# Designing a minibinder for a DUF3168 domain-containing protein

The target is a DUF3168 domain-containing protein from Hyphomicrobiales.

Target sequence: MTHAAFALQKAVYALLSGDADLTSLTGGPRVHDGPPRDAPVPFVALDPVVTRNADGDIAPIEEHSLTLAVLSRAGGKREVYAITERIVALLHDADLALDGHRLVGLRAERQEVRQLADKKSFRGDLRFRAVTEPLV

Starting binder: GYEELLRELDDYAKKLSKDATKAIRAIQRVIRQPGKKPSIRTLEVAFDFYFADPRIGPEERRAARRFFRRAMRRLRAAQ

The two are predicted to dock like this:
């Protein structure tokens, strides 16, 4: 039995890491499960999926929050914006095959880009909402 | 059945704003997923999910909900 959060994270990781345009924007295989310790920038890090049981006593529909961070150090916000825009284009309303689950919907909810305290790094934070239903 | 629902959704989308049309297309994608068809409950959840988009005006959302409720009644009757 595969948990919906794991199925979702696996599908999202596969989609992002397999996208040639995103890989070109990051200059290599730069999608990570969780924050990397000493990874070259720019990179994309996926936070653990947070799951809530959807309100309903019969249907096991679940709601998930998926958060991604983009780290960039390229003299301005252009790089972090390009990467975040590609991630949103790939994930918003995506039709992903999940092991043992139906993806009912996946939506971008929030995007934020900010300069970090070192004045040289830029961070993009992306939050997505997903709804899933088990297939069996 | 579900083929009739897909056609009803196509027809209704002709009357909608761009953002509401995208919501209808997303619901159609759920219906077209391979394997088991979604239950009426799942379709109701999908409607709520996609029509929560704040770019869709409240009057358009209300009208779309009335349409969708009728479409779900027709689907239920066909099963």
């Amino acid at each position: 039995m595969t948990h919906a959060a794991f199925a979702l994270q696996k599908a999202v990781y596969a989609l992002l890491s397999g996208d040639a345009d995103l890989t070109s924007l990051t200059g290599g295989p730069r999608v990570h499960d969780g924050p990397p310790r000493d990874a070259p920038v720019p990179f994309v890090a996926l936070d653990p999926v947070v799951t809530r049981n959807a309100d309903g006593d019969i249907a096991p529909i679940e709601e998930h929050s998926l958060t991604l961070a983009v780290l960039s150090r390229a003299g301005g916000k252009r790089e972090v914006y390009a990467i975040t825009e590609r991630i949103v284009a790939l994930l918003h309303d995506a039709d992903l095959a999940l092991d043992g689950h139906r993806l009912v919907g996946l939506r971008a909810e929030r995007q934020e880009v900010r300069q970090l305290a070192d004045k040289k790094s830029f961070r993009g934070d992306l939050r997505f909402r997903a709804v899933t239903e088990p297939l069996v | 059945g579900y083929e009739e629902l897909l056609r009803e959704l196509d027809d209704y989308a002709k009357k909608l704003s761009k953002d509401a049309t995208k919501a209808i297309r997303a619901i159609q994608r759920v219906i077209r997923q391979p394997g088991k068809k979604p239950s009426i409950r799942t379709l109701e959840v999908a409607f709520d999910f996609y029509f929560a988009d704040p770019r869709i005006g409240p009057e358009e959302r209300r009208a779309a909900r009335r349409f969708f409720r009728r479409a779900m009644r027709r689907l239920r009757a066909a099963q």

Every structure and change in binding we discuss is a prediction, with no measurement behind it.

## The loop and helix 3

P38E/F49I may render the binder far less potent than its parent, the starting design. In the parent, P38 in the loop between helices 2 and 3 rests against target R102, while F49 on helix 3 covers target G105, L106, R107, R129 and V131. The variant has no reliable pose, so we cannot trace new contacts or divide the blame.

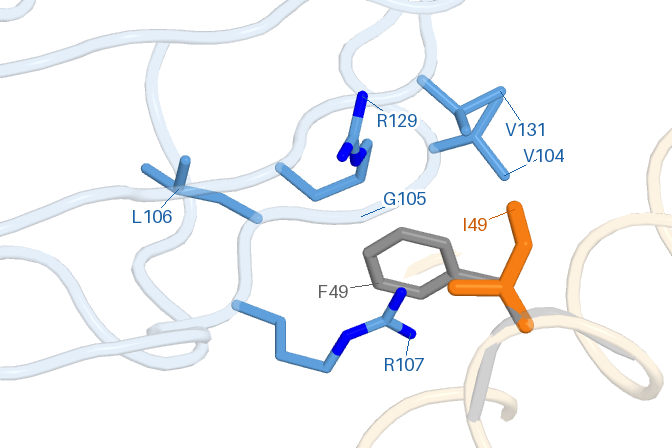
F49I laid onto the parent's pose near target G105, R107 and V131, with the old side chain gray, the new one orange and target residues blue. Here and below, any dashes link polar atoms that lie close in one sampled model; some don't hold up in repeat predictions, and the text doesn't count them.

Were the binder to take on Q33R/K36R, the predicted result would be a loss of binding. Both positions lie in the loop. Q33 hydrogen-bonds to target D95, R102 and the L103 backbone, and arginine trades that network for a salt bridge to D95. R36 reaches the target's L135 backbone but brings positive charge close to R102. Either change could outweigh the gains, which include a salt bridge from binder R41 to target D55.

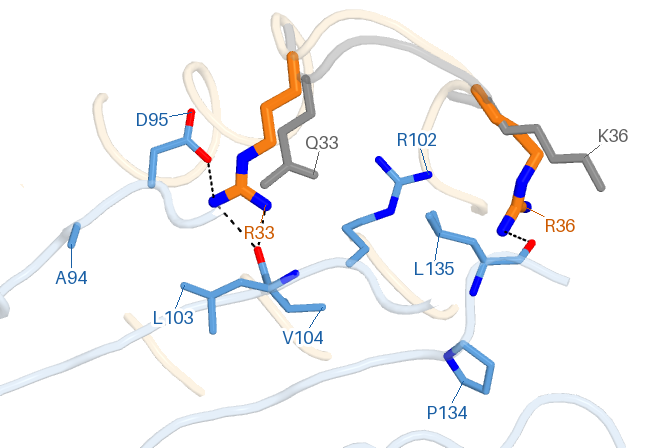
Q33R/K36R with target D95, R102, L103 and L135.

Looking at Y50H, the computed verdict is strongly favorable. On helix 3, the tyrosine hydrogen-bonds to the backbone of target V104 and leans on G105. Histidine keeps the bond and gives up the G105 contact. Perhaps a smaller ring fits more comfortably against the strand, though the contacts alone do not explain so large a gain. This variant becomes the parent.

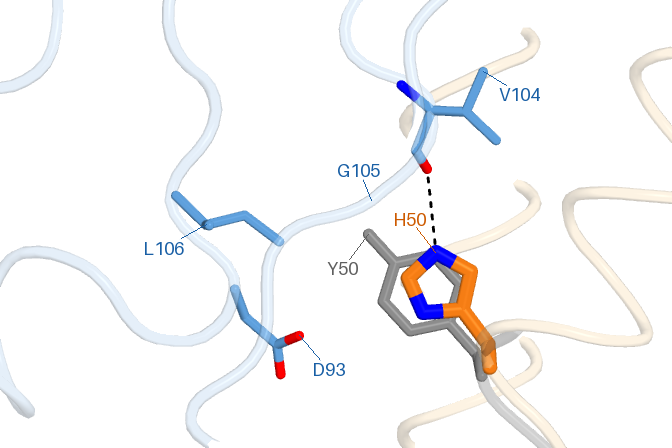
Y50H beside target V104 and G105.

Under A46V/F49N, predicted affinity goes down sharply. Binder A46, on helix 3, only grazes target V104, whereas F49 spreads across the strands carrying G105 and V131. No dependable pose emerges. A small polar asparagine would probably leave that surface uncovered, but valine may contribute to the loss too.

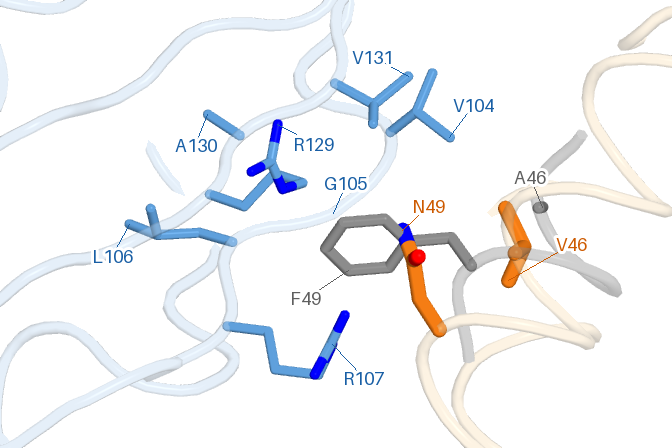
A46V/F49N with target V104, G105, R107 and V131.

## Around the target's strands

In the V30K variant, the modelled bond with the target is weaker than in the parent. V30, on helix 2, makes a nonpolar contact with target V104. Lysine keeps it, adds a salt bridge to D95 and hydrogen-bonds to the L103 backbone. Meanwhile, binder Q33 loses its own bond to L103 and its packing against R102. The lysine seems to compete with a well-placed neighbor.

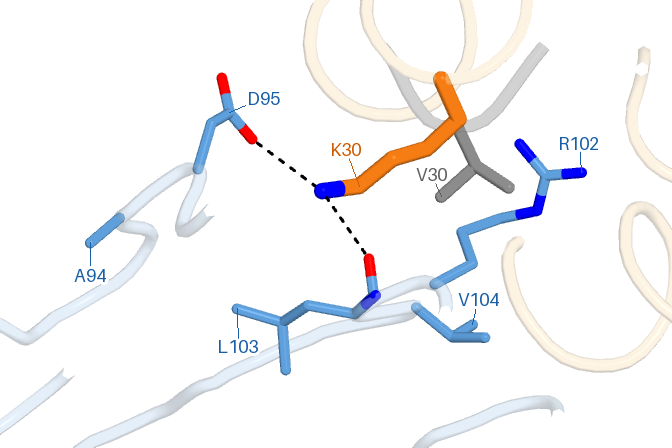
V30K among target D95, R102, L103 and V104.

F49Y may leave the binder much less potent than the parent. With tyrosine, this helix 3 position hydrogen-bonds to the backbones of target R107 and R129, but no longer lies against L106 and A130. The added hydroxyl plausibly shifts the ring out of a snug seat, and the polar contacts do not make up for it.

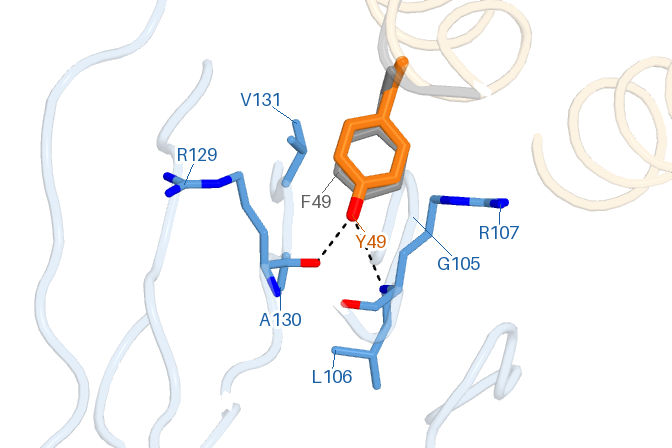
F49Y over target L106, R107, R129 and A130.

Were the binder to adopt P38R, we would expect a large loss of binding. Arginine still touches target R102, as the proline does, but now sets one positive charge beside another. Removing proline may also loosen the loop. New contacts elsewhere, including binder K36 against target L135 and V136, do not compensate.

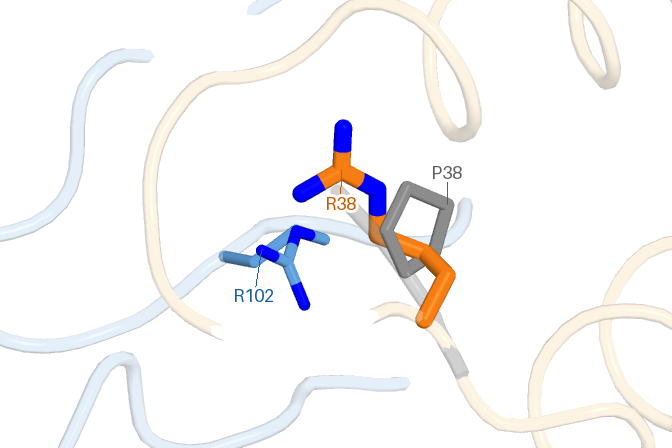
P38R next to target R102.

For R29F, the predicted verdict is neutral. In this parent, R29 on helix 2 merely brushes target D93, so there is little to lose. Phenylalanine settles against D95, and binder V30 gains contact with target R102, while binder Q33 loses its hydrogen bond to that residue. These changes may roughly cancel, and we keep the parent.

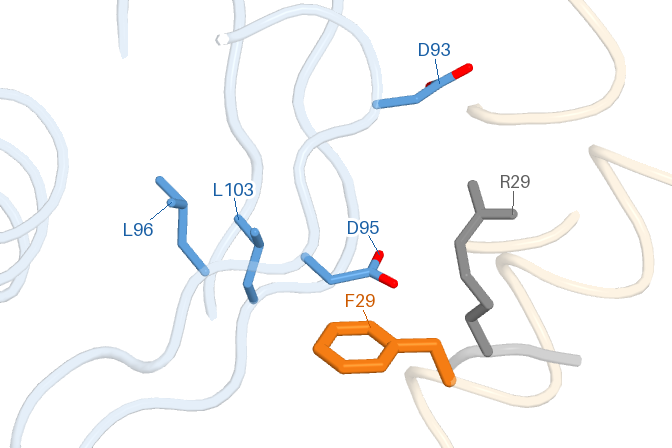
R29F near target D93 and D95.

Under Q33L/R41F, computed affinity falls steeply. At the start of helix 3, phenylalanine replaces an arginine that hardly reaches target D55 and I61, and nestles against I58, A59 and I61. In the loop, leucine stays against target R102 but cannot make glutamine's hydrogen bonds to R102 and the L103 backbone. Losing those bonds is a likely cost, although the pair does not isolate it.

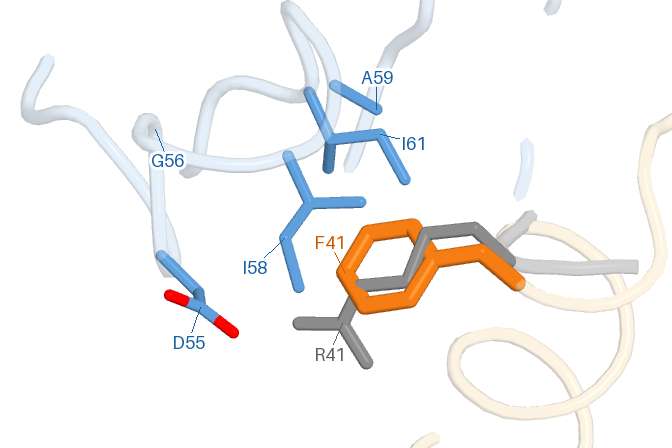
R41F with target D55, I58, A59 and I61.

In the K36R/K37E variant, the predicted bond with the target is stronger than in the parent. Loop position 36 keeps its backbone hydrogen bond to target R102, and arginine adds a salt bridge to E133 and a hydrogen bond to the P134 backbone. Position 37 only skims R102 before and after, though its new negative charge may offset the repulsion between binder R36 and target R102. K36R also appeared in a weaker variant, so we credit the pair and carry both forward.

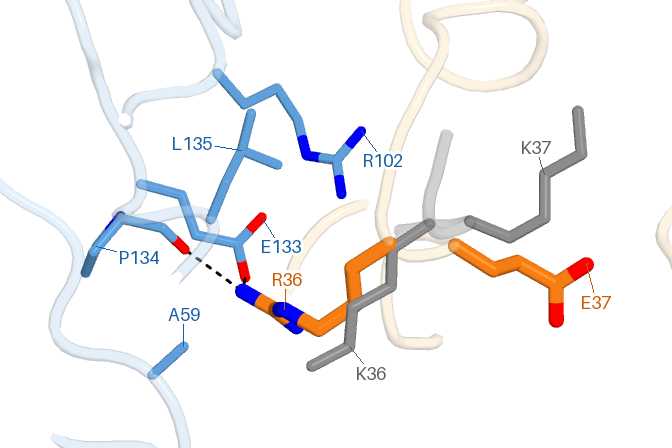
K36R/K37E with target R102, E133 and P134.

A46M/F49D may make the binder far less potent than the new parent. On helix 3, a long methionine replaces the alanine at the edge of target V104, and a charged aspartate replaces the ring covering G105 and V131. The model finds no trustworthy pose. Target R107 and R129 might look like partners for an acid, but this variant offers no support for that idea.

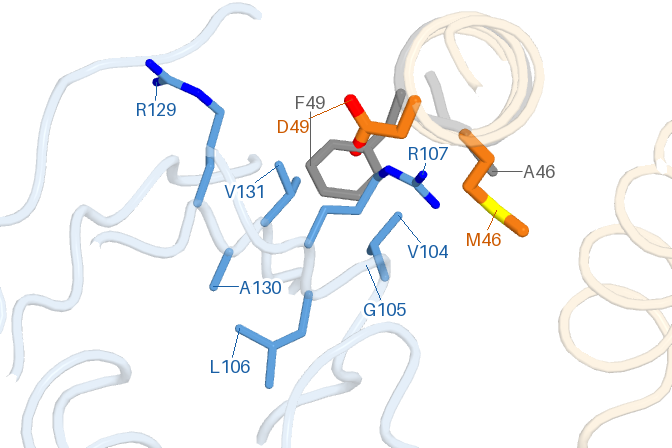
A46M/F49D with target V104, R107, R129 and V131.

## Helices 2 and 3

If the binder took on A26L/V45F, the expected result would be an improvement in binding. On helix 2, A26 has no lasting contact, whereas leucine reaches target D93. On helix 3, valine touches only target I61, while phenylalanine extends to A54 and D55 as well. Binder K22 also gains a salt bridge to D93, and binder R29 gains hydrogen bonds to the target backbone at D93 and A94. The larger side chains appear to fill spare room, and both join the parent.

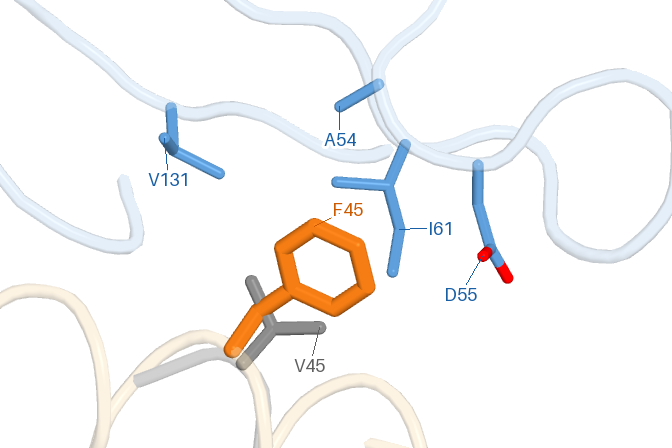
V45F against target A54, D55 and I61.

Turning to L26M/F49Y, the computed verdict is strongly unfavorable. Methionine preserves leucine's contact between helix 2 and target D93. Tyrosine again bonds to the R107 and R129 backbones while losing L106 and A130, and this time it loses its packing against R129 too. Since F49Y was very costly alone, it is the likelier culprit.

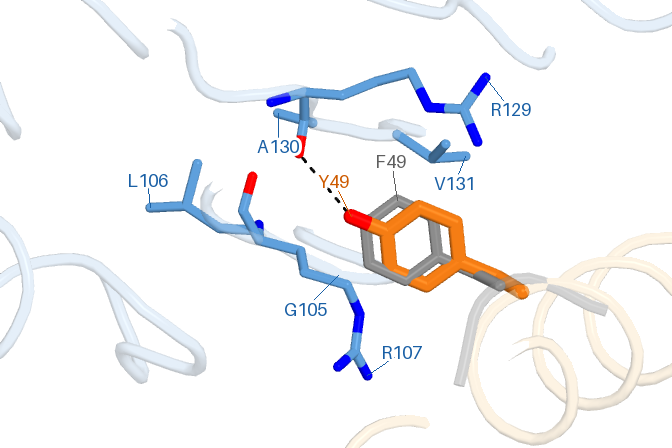
F49Y with target L106, R107, R129 and A130.

With R29K/T42H, predicted affinity drops a long way. By now, R29 on helix 2 hydrogen-bonds to the backbones of target D93 and A94 and forms a salt bridge with D95. T42, on helix 3, sits against target E133 and hydrogen-bonds to it. The variant cannot be placed with confidence. Lysine may not reproduce arginine's network, and histidine may be too bulky for threonine's place.

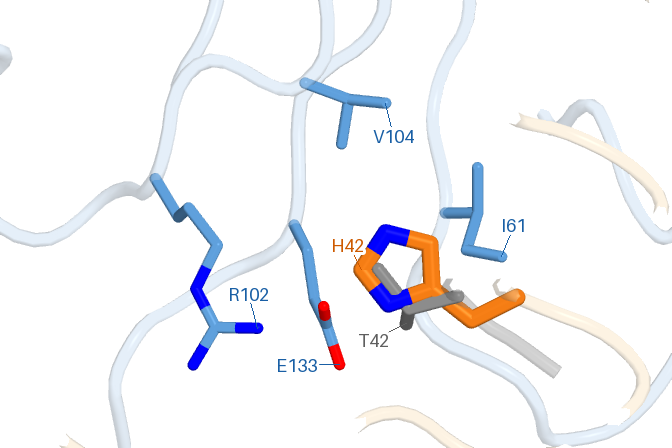
T42H near target I61, R102, V104 and E133.

In the R29V/F45L variant, the modelled bond is much weaker than in the parent. Valine still touches target D95 from helix 2, but the salt bridge and backbone hydrogen bonds disappear. On helix 3, leucine retains target I61 and lets go of A54 and D55. Both helices thus surrender contacts gained with A26L/V45F, and a new hydrogen bond from binder Q33 to target D95 is not enough to rescue them.

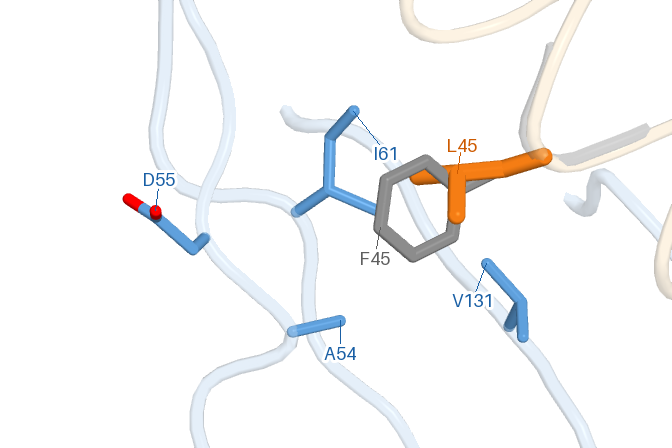
F45L beside target A54, D55 and I61.

R29Y/H50Q may render the binder much less potent than the parent. Tyrosine lies against target D95 without arginine's polar bonds. On helix 3, glutamine loses histidine's hydrogen bond to the target V104 backbone and makes only glancing contact. An aromatic residue at 29 was neutral earlier, but that was before R29 had its network, so either mutation could matter here.

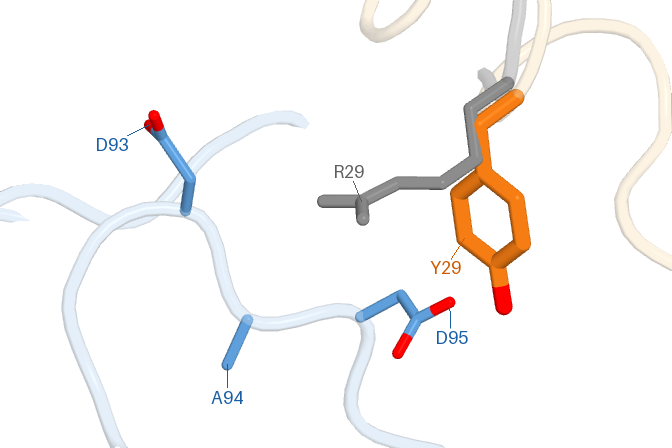
R29Y with target D93, A94 and D95.

Were the binder to carry R29K/R41Q, the prediction would be a loss of binding. Lysine on helix 2 keeps the positive charge yet holds no steady contact, suggesting that arginine's reach and forked tip matter. On helix 3, glutamine exchanges R41's salt bridge with target D55 for hydrogen bonds to the D57 and I58 backbones. Binder F45 also slips off D55. The new bonds apparently do not repay these losses.

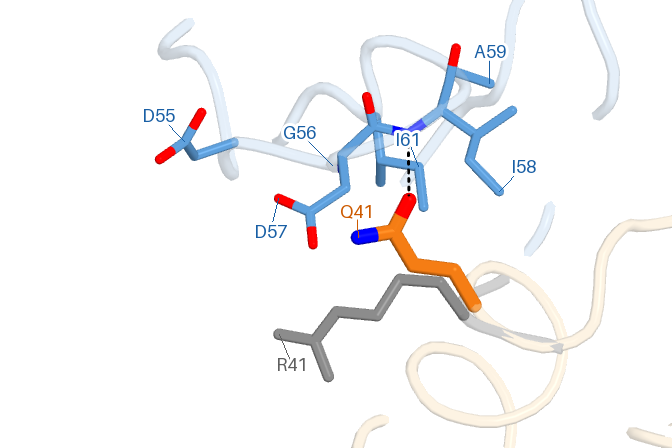
R29K/R41Q shown at position 41, with target D55, D57 and I58.

## The loop beside target R102

As for P38E alone, the predicted verdict is heavily unfavorable. Where proline simply rests against target R102, glutamate forms a salt bridge with it. However, the acid also approaches target E133, and binder Q33 loses its hydrogen bond to R102. Both charges have now fared badly at 38, which suggests that this spot between opposite target charges suits a neutral residue that stiffens the loop.

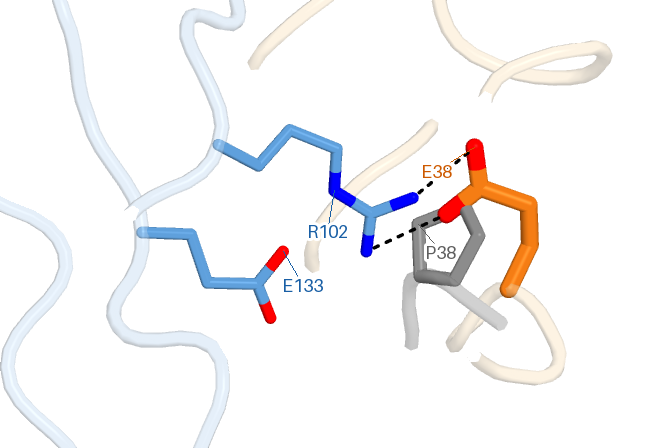
P38E with target R102 and E133.

## What this target wants

The best design carries A26L, K36R, K37E, V45F and Y50H. It is predicted to bind far better than the start, with a confidently modelled interface.

Final binder: GYEELLRELDDYAKKLSKDATKAIRLIQRVIRQPGREPSIRTLEFAFDFHFADPRIGPEERRAARRFFRRAMRRLRAAQ

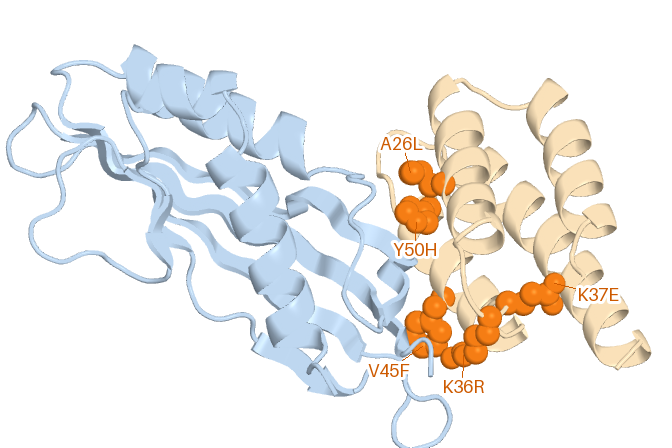
The final complex, with the target pale blue, the binder pale orange and side chains that differ from the start as orange spheres.

On helix 3, the predictions favor phenylalanine at 49, covering the target strands around G105 and V131, and histidine at 50, bonded to the V104 backbone. They also favor a large aromatic residue at 45 against target I61, in company with leucine at 26 against D93.

Around that packing, the preferred design meets the target's acids with polar side chains: binder K22 pairs with D93, R29 with D95, R41 with D55, and R36 and T42 with E133. R36 earns its place together with E37. Near target R102 and V104, the predictions favor keeping binder V30, Q33 and P38, although Q33, like R41 and T42, is only ever changed alongside another mutation.

They argue against replacing F49, even with tyrosine, against a charge at 38 or lysine at 30, and against disturbing R29 once its network forms. A new salt bridge or hydrogen bond is no guarantee of better predicted binding when it displaces a contact that already fits.